The target was a NIPSNAP protein from Pseudomonadota, possibly a single domain of it: MVVEERIYTLHHGKVPEYLALYEQDGRDIQLRILGCNVGYYSVDIGPQNTVVHLWAYDSLAERERRRAALTQNPEWQAYILKIRPLILVQETRILRPAGFFADWVSTQLEQADVI

The starting binder was a nanobody, numbered here sequentially along its chain: EVQLVESGGGLVQAGDSLRLSCTASGRTFRDAAMAWFRQAPGKEREFVSVIKDGGRSTDYADSVRGRFSISADSAKNTVYLQMNSLKPEDTAVYYCAVELVDLDVPLDLEKFYDHWGQGTQVTVSS

This is the structural model for those sequences.
Amino acid sequence: MVVEERIYTLHHGKVPEYLALYEQDGRDIQLRILGCNVGYYSVDIGPQNTVVHLWAYDSLAERERRRAALTQNPEWQAYILKIRPLILVQETRILRPAGFFADWVSTQLEQADVI
Amino acid sequence: EVQLVESGGGLVQAGDSLRLSCTASGRTFRDAAMAWFRQAPGKEREFVSVIKDGGRSTDYADSVRGRFSISADSAKNTVYLQMNSLKPEDTAVYYCAVELVDLDVPLDLEKFYDHWGQGTQVTVSS
Repeated sequence: MVVEERIYTLHHGKVPEYLALYEQDGRDIQLRILGCNVGYYSVDIGPQNTVVHLWAYDSLAERERRRAALTQNPEWQAYILKIRPLILVQETRILRPAGFFADWVSTQLEQADVI
Repeated sequence: EVQLVESGGGLVQAGDSLRLSCTASGRTFRDAAMAWFRQAPGKEREFVSVIKDGGRSTDYADSVRGRFSISADSAKNTVYLQMNSLKPEDTAVYYCAVELVDLDVPLDLEKFYDHWGQGTQVTVSS
């Protein structure tokens, strides 16, 4: 069980446009294919023009399978062409839930699999 | 701004080897995808090879698989294309490209690359 943290630094002032395009054109696709979103945020205090989102997977192998499926989706590809001019930098981390938090993450994964 | 400079092209005979280099200026490309494309006279630009994940992931077009090898030197911000057993059909302008963000798109399609070099000519005579 792993959590992927993705951090987008956007060009100055582009977070509202990014979030609007994501909600309109990208979010439903990403949810359907990746399955388990466990957080989606913009930074209020700290590094500005930054979006942070987190996805849970049963394993790294499951992450690779789901991300490969996302890569092949033509609607996702069309969405990316709209938002990639807004993104300056992207960072990714693979996280392990702390022991006291693992049950919550497991519950989110089970609920996502039922859908 | 990111700038890419290719080098190492030239005129060689069939069966020879060449090594192309692509050096990036500006930011470090540790997590970027870096690719080679080529364009023969009168043809569309085609994918050759890509490297990402700090060198842990590579892919090749079928026409070059087993003959070409892509590698990276992160300390120098440089990607290399080792081209062995060159054929006349490998004659093309070779372009380096970089995708600075990983957004889950096919990396063998030129439309997903943000930055391109000016190209280096490779000519393979029979």

The site spanned helices and strands of the target. The helices supplied Arg67, Leu70, Thr71, Trp76, Gln77, Ile80, Leu81 and Arg84, a loop supplied Ile87, and the strands supplied Arg6, Tyr8, Leu88, Val89 and Gln90. The nanobody met this mix of hydrophobic and polar groups with its CDR3 loop, which held every replaced position except 27 and 33, both in CDR1. All structures and outcomes here were computed, and none was measured in the laboratory. Each trial was built on the baseline, the best design up to that point, and compared with it.

The first trial put serine in place of Val105, and predicted affinity was essentially unchanged. The valine had rested against the target's Ile80, whereas serine only grazed Thr71, Ile80 and Arg84. The binder's Leu103 gained a contact with target Ile83, which may have offset the loss. Valine stayed.

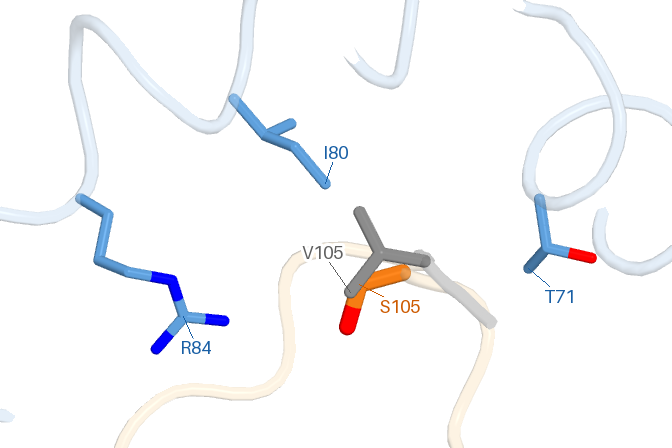
Serine in place of Val105 near target Thr71, Ile80 and Arg84, with the old side chain gray, the new one orange and the target's residues blue. Throughout, dashed lines are the polar contacts of just the one model drawn; the description keeps to bonds found in a majority of the models.

The second trial combined tyrosine in place of Arg27, lysine in place of Leu103 and asparagine in place of Asp114. Predicted affinity was far lower, and the complex could not be modelled reliably. Leu103 had nestled among the target's Tyr8, Ile80, Arg84 and Ile87, Asp114 had formed a salt bridge with Arg84, and Arg27 had hardly reached the target. Putting a charge into a largely hydrophobic patch and removing an ion pair were both plausible costs, but they could not be separated.

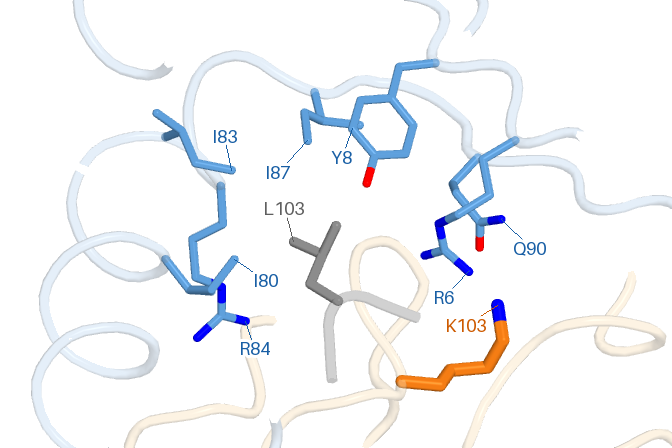
Lysine in place of Leu103, overlaid on the baseline pose near target Tyr8, Ile80, Arg84 and Ile87.

Next came phenylalanine in place of Leu103, isoleucine in place of Pro106 and asparagine in place of Phe112. The result was much lower predicted affinity, with no dependable binding pose. All three original residues had lain against the target's helical surface, with Pro106 on Thr71 and Gln77, and Phe112 on Gln77 and Leu81. Changing their shapes together probably spoiled that fit.

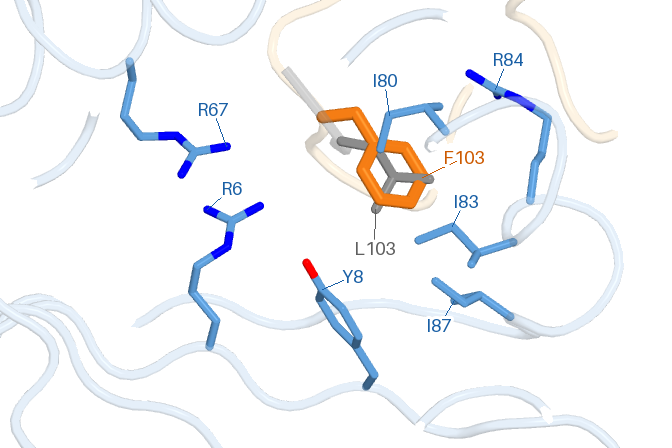
Phenylalanine in place of Leu103, with target Tyr8, Ile80, Arg84 and Ile87.

With asparagine in place of Tyr113, predicted affinity fell sharply and the binding pose became uncertain. The tyrosine had only brushed the target's Arg84, so its contacts did not explain the loss. Its ring may have supported CDR3 from within the nanobody.

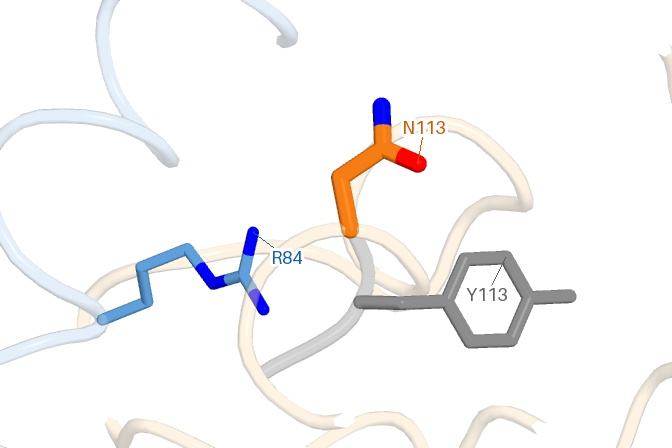
Asparagine in place of Tyr113, overlaid on the baseline pose near target Arg84.

Alanine in place of Pro106 gave far lower predicted affinity and no trustworthy model of the complex. Proline restricts the backbone, and here its ring had also lain against the target's Thr71 and Gln77. Alanine offers less surface and more freedom, so it may have weakened the packing and loosened the loop. The starting design remained the baseline.

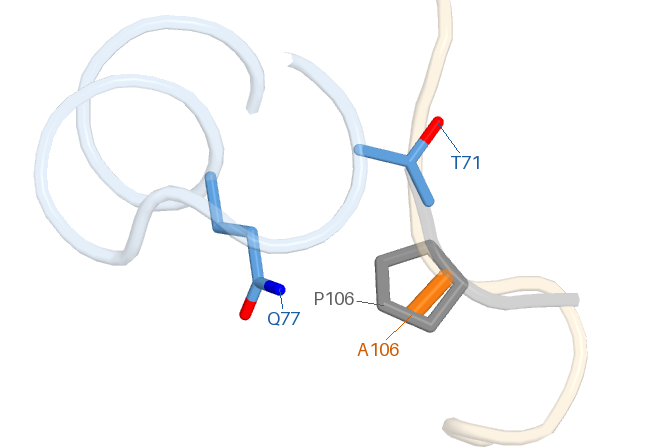
Alanine in place of Pro106, with target Thr71 and Gln77.

The sixth trial brought threonine in place of Ala33, arginine in place of Glu99 and glutamate in place of Lys111. Predicted affinity was higher, and all three were carried forward. Position 33 made no lasting contact either way, and position 99 gave up its salt bridge to the target's Arg84. Lys111 had made a backbone hydrogen bond to Arg84, while Glu111 leaned on target Leu81. The binder's Val105 also gained packing against Gln77, and Phe112 against Arg84. Closer packing along this helix may have outweighed the lost ion pair, though no single replacement could be credited.

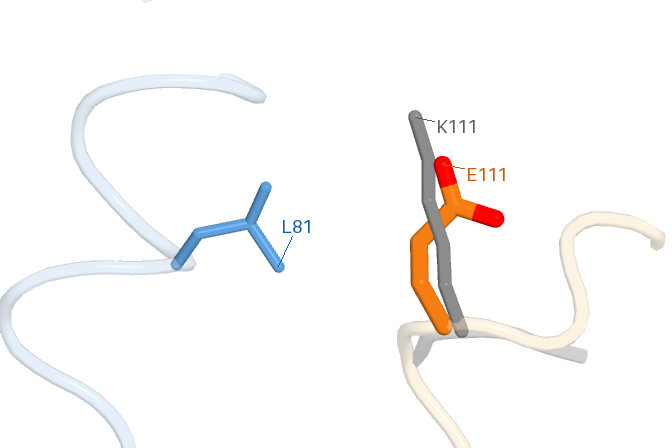
Glutamate in place of Lys111, with target Leu81.

Lysine in place of Asp102, tryptophan in place of Leu103 and glutamate in place of Phe112 together left predicted affinity much lower, without a reliable pose. Asp102 had used its backbone to hydrogen-bond with the target's Arg6 and Gln90, and a lysine there could have been repelled by the arginine. Tryptophan may have been too bulky for the leucine's niche, and glutamate was an unlikely match for target Ile80 and Leu81, which Phe112 had covered. The baseline was kept.

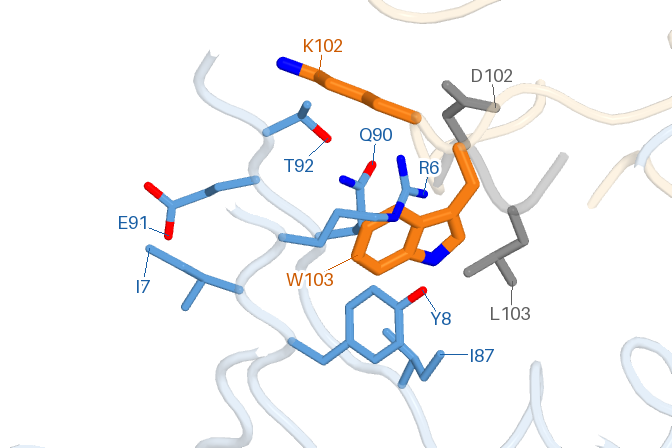
Tryptophan in place of Leu103 and lysine in place of Asp102, overlaid on the baseline pose near target Arg6, Tyr8, Ile87 and Gln90.

Phenylalanine in place of Val101 raised predicted affinity and became part of the baseline. In the preceding design, valine had contacted the target's Val89 and Gln90. The larger ring kept those partners and reached Ile87 and Leu88 as well, so covering more hydrophobic surface was the likely benefit. Elsewhere, the binder's Asp104 gained packing on target Arg67 but lost a salt bridge to Arg6, and Phe112 lost its packing on Arg84.

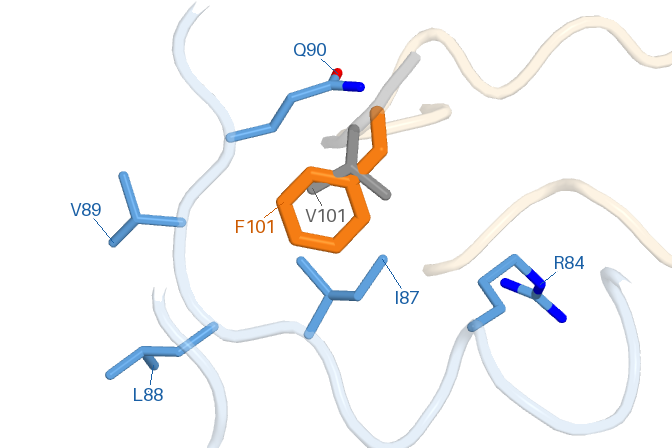
Phenylalanine in place of Val101, with target Ile87, Leu88, Val89 and Gln90.

The ninth trial put tyrosine in place of Phe101, and predicted affinity was lower. Tyrosine formed a hydrogen bond to the backbone of the target's Leu88 but no longer lay against Ile87. A hydroxyl must shed water to enter an interface, and the new bond apparently did not repay both that cost and the lost packing. Phenylalanine was retained.

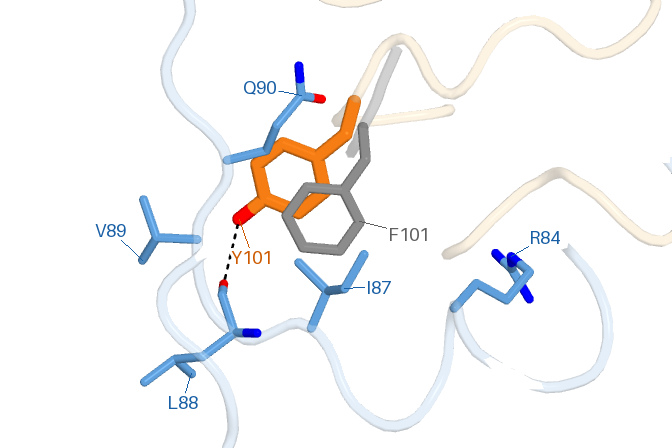
Tyrosine in place of Phe101, with target Ile87, Leu88, Val89 and Gln90.

Arginine in place of Asp104, alanine in place of Pro106 and valine in place of Phe112 produced a steep drop in predicted affinity, and no convincing pose emerged. Asp104 had formed a salt bridge with the target's Arg67, so arginine could have turned attraction into repulsion, while valine offered less surface than Phe112. However, the alanine replacement had been very costly alone in the fifth trial and might have been enough here too.

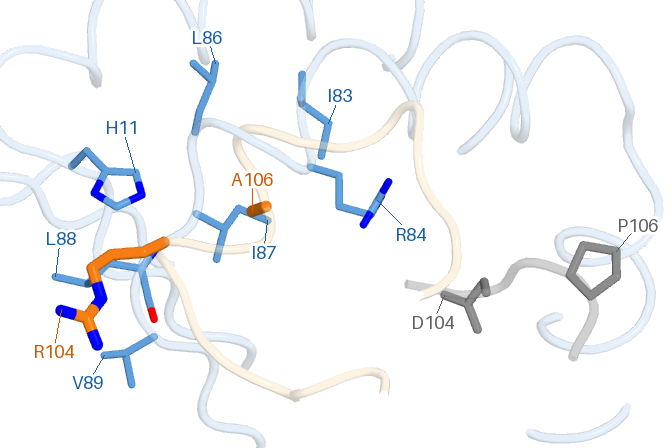
Arginine in place of Asp104 and alanine in place of Pro106, overlaid on the baseline pose, with target Ile83, Arg84, Ile87 and Leu88.

With glutamine in place of Leu103, predicted affinity declined. Leucine had packed against the target's Ile80, Arg84 and Ile87 and made a backbone hydrogen bond to Trp76. Glutamine kept only the Ile80 contact and formed hydrogen bonds to Arg84 and Gln90 instead. The binder's Asp104 regained its salt bridge to Arg6, and Phe112 moved back onto Arg84, yet these gains did not compensate. This suggested that the niche favored hydrophobic filling over polar bonds, and leucine stayed.

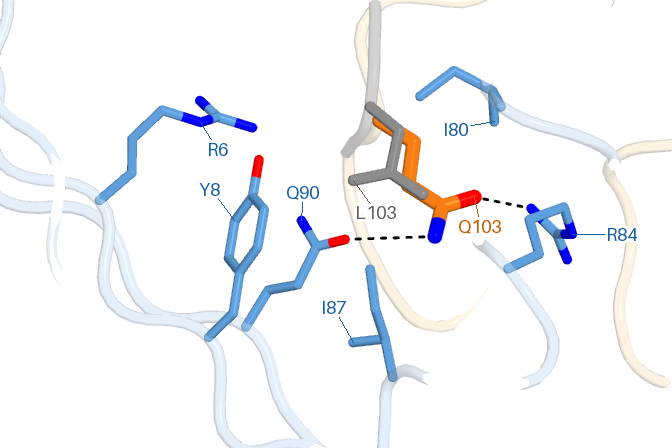
Glutamine in place of Leu103, with target Ile80, Arg84, Ile87 and Gln90.

The twelfth trial put asparagine in place of Tyr113, now in the Phe101 baseline. Predicted affinity was again far lower, with no well-defined pose. The tyrosine still had only a glancing contact with the target's Arg84, so the repeated result strengthened the case for an indirect, structural role.

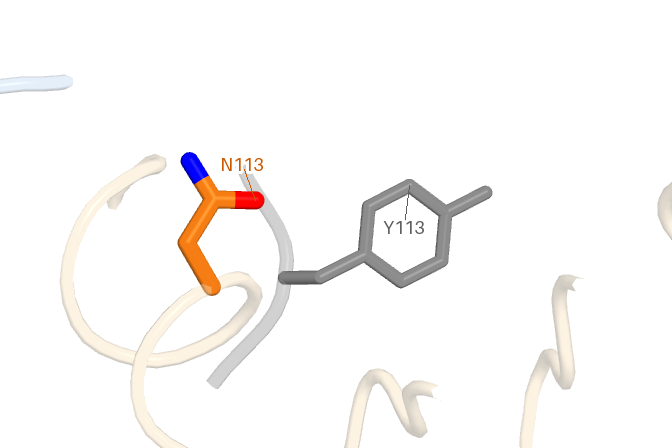
Asparagine in place of Tyr113, overlaid on the baseline pose, with no target residue close enough to draw.

Isoleucine in place of Tyr113 lowered predicted affinity, though less severely than asparagine had. Both isoleucine and tyrosine merely skimmed the target's Arg84, so the contacts offered no explanation. A hydrophobic side chain may have supplied part of the support that the aromatic ring gave the loop. Tyrosine was kept.

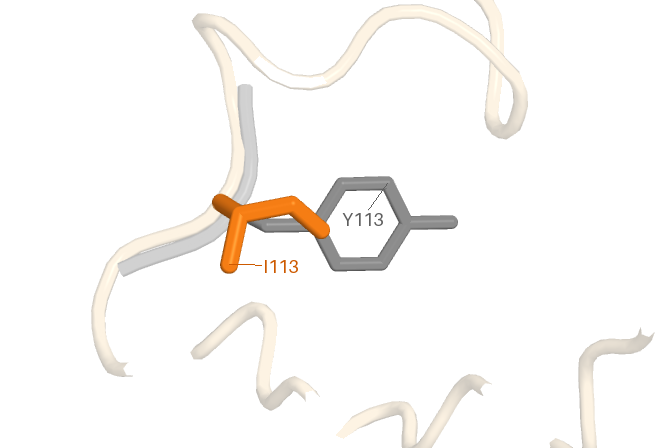
Isoleucine in place of Tyr113, with no target residue close enough to draw.

The fourteenth trial combined asparagine in place of Arg99, proline in place of Leu100 and serine in place of Asp104. Predicted affinity rose, and this variant became the baseline. Arg99 and Leu100 had made no lasting contacts, whereas Asn99 hydrogen-bonded to the target's Arg84 and Pro100 lightly touched it. Ser104 traded the salt bridge with target Arg67 for a hydrogen bond, kept the contacts with Leu70 and Trp76, and added a backbone hydrogen bond to Thr71.

Nearby, the binder's Leu103 shifted its packing from Arg84 to Tyr8, and Phe112 engaged Arg84 through packing and a backbone hydrogen bond. Phe101 lost contact with Gln90, and Val105 with Gln77. Removing a positive charge near Arg84, stiffening the loop and adding hydrogen bonds could each have helped, but none was tested alone.

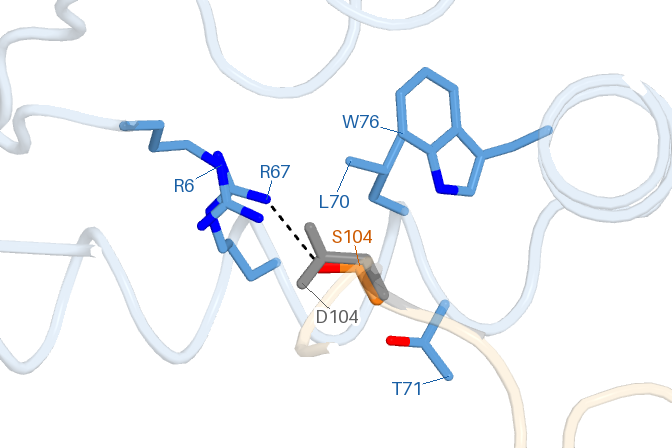
Serine in place of Asp104, with target Arg67, Leu70, Thr71 and Trp76.

Arginine in place of Asn99, glycine in place of Phe101 and threonine in place of Asp102 made predicted affinity much lower and left the pose unresolved. Glycine removed the ring that had covered the target's Ile87, Leu88 and Val89, a likely major cost. The other replacements may have disturbed the hydrogen bonds from Asn99 to Arg84 and from the Asp102 backbone to Arg6 and Gln90.

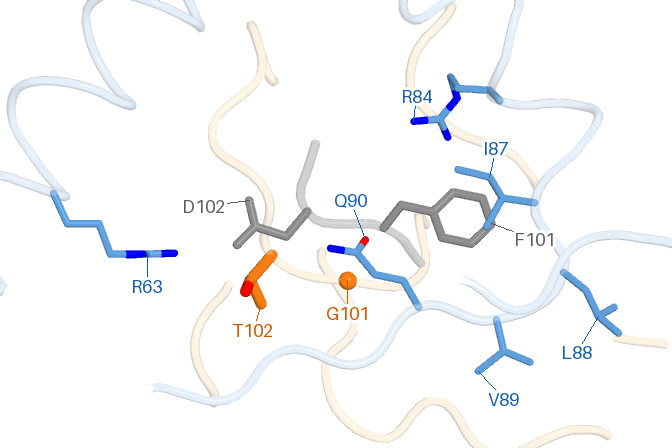
Glycine in place of Phe101 and threonine in place of Asp102, overlaid on the baseline pose near target Ile87, Leu88, Val89 and Gln90.

Then came histidine in place of Phe101, asparagine in place of Ser104 and tyrosine in place of Phe112. Predicted affinity was far lower. His101 hydrogen-bonded to the backbone of the target's Ile87 but lost Leu88. Asn104 added a bond to the Arg67 backbone and some packing but lost the bond to Thr71. Tyr112 exchanged packing on Gln77 for a bond to its backbone. The contacts did not fully explain so large a drop, although making both rings more polar may have contributed. None was kept.

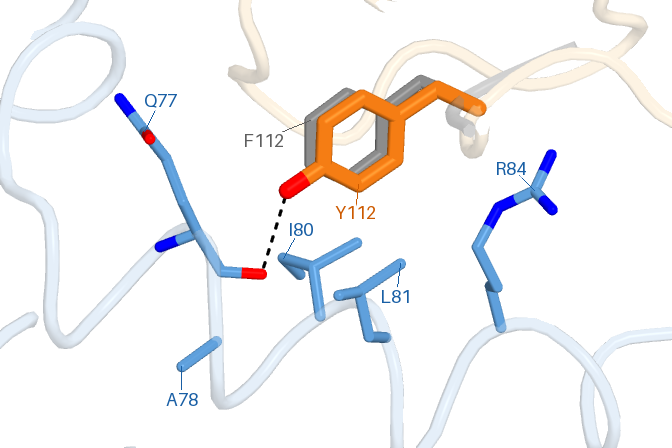
Tyrosine in place of Phe112, with target Gln77, Ile80, Leu81 and Arg84.

Glutamine in place of Arg27, valine in place of Leu103 and leucine in place of Glu111 gave much lower predicted affinity, and the nanobody could not be placed with confidence. Arg27 had only grazed the target's Leu88, and Glu111 had rested on Leu81. The shorter valine may have failed to fill the space among target Tyr8, Ile80 and Ile87, though its share of the loss was unknown.

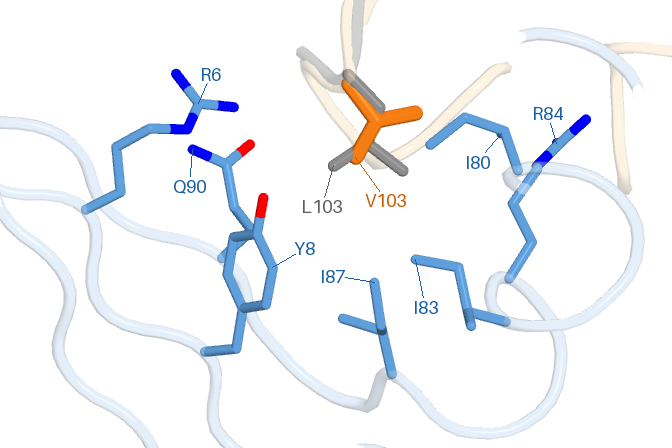
Valine in place of Leu103, with target Tyr8, Ile80 and Ile87.

The best design was therefore the one from the fourteenth trial, carrying Thr33, Asn99, Pro100, Phe101, Ser104 and Glu111. Its interface was modelled with confidence, and its predicted affinity was far higher than that of the starting nanobody.

Its sequence was: EVQLVESGGGLVQAGDSLRLSCTASGRTFRDATMAWFRQAPGKEREFVSVIKDGGRSTDYADSVRGRFSISADSAKNTVYLQMNSLKPEDTAVYYCAVNPFDLSVPLDLEEFYDHWGQGTQVTVSS

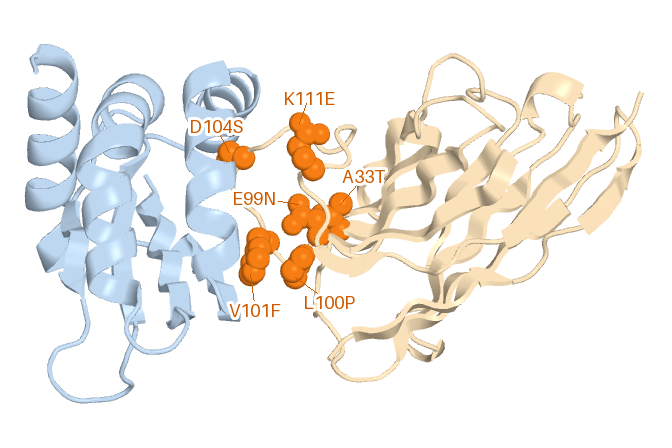
The whole final complex, with the target pale blue, the binder pale orange and the side chains that differ from the start as orange spheres.

Against this target, the predictions favored a well-supported CDR3 with closely fitted hydrophobic side chains. The clearest preferences were phenylalanine at binder position 101, over the target's Ile87, Leu88 and Val89; leucine at 103, among Tyr8, Ile80 and Ile87; proline at 106, against Thr71 and Gln77; and tyrosine at 113, despite its minimal contact. Phe112, covering target Ile80 and Leu81, also appeared important, although it was only changed alongside other residues. Position 105 tolerated serine as well as valine.

Around this core, the favored design met the target's arginines with polar partners: Asn99 and Asp114 at Arg84, Ser104 at Arg67, and the Asp102 backbone at Arg6. Salt bridges at 99 and 104 were dispensable in the combinations that improved. The predictions argued against trading hydrophobic packing for hydrogen bonds at 101 or 103, against shrinking Pro106 to alanine or removing the ring of Tyr113, and, more tentatively, against positive charges at 102 to 104.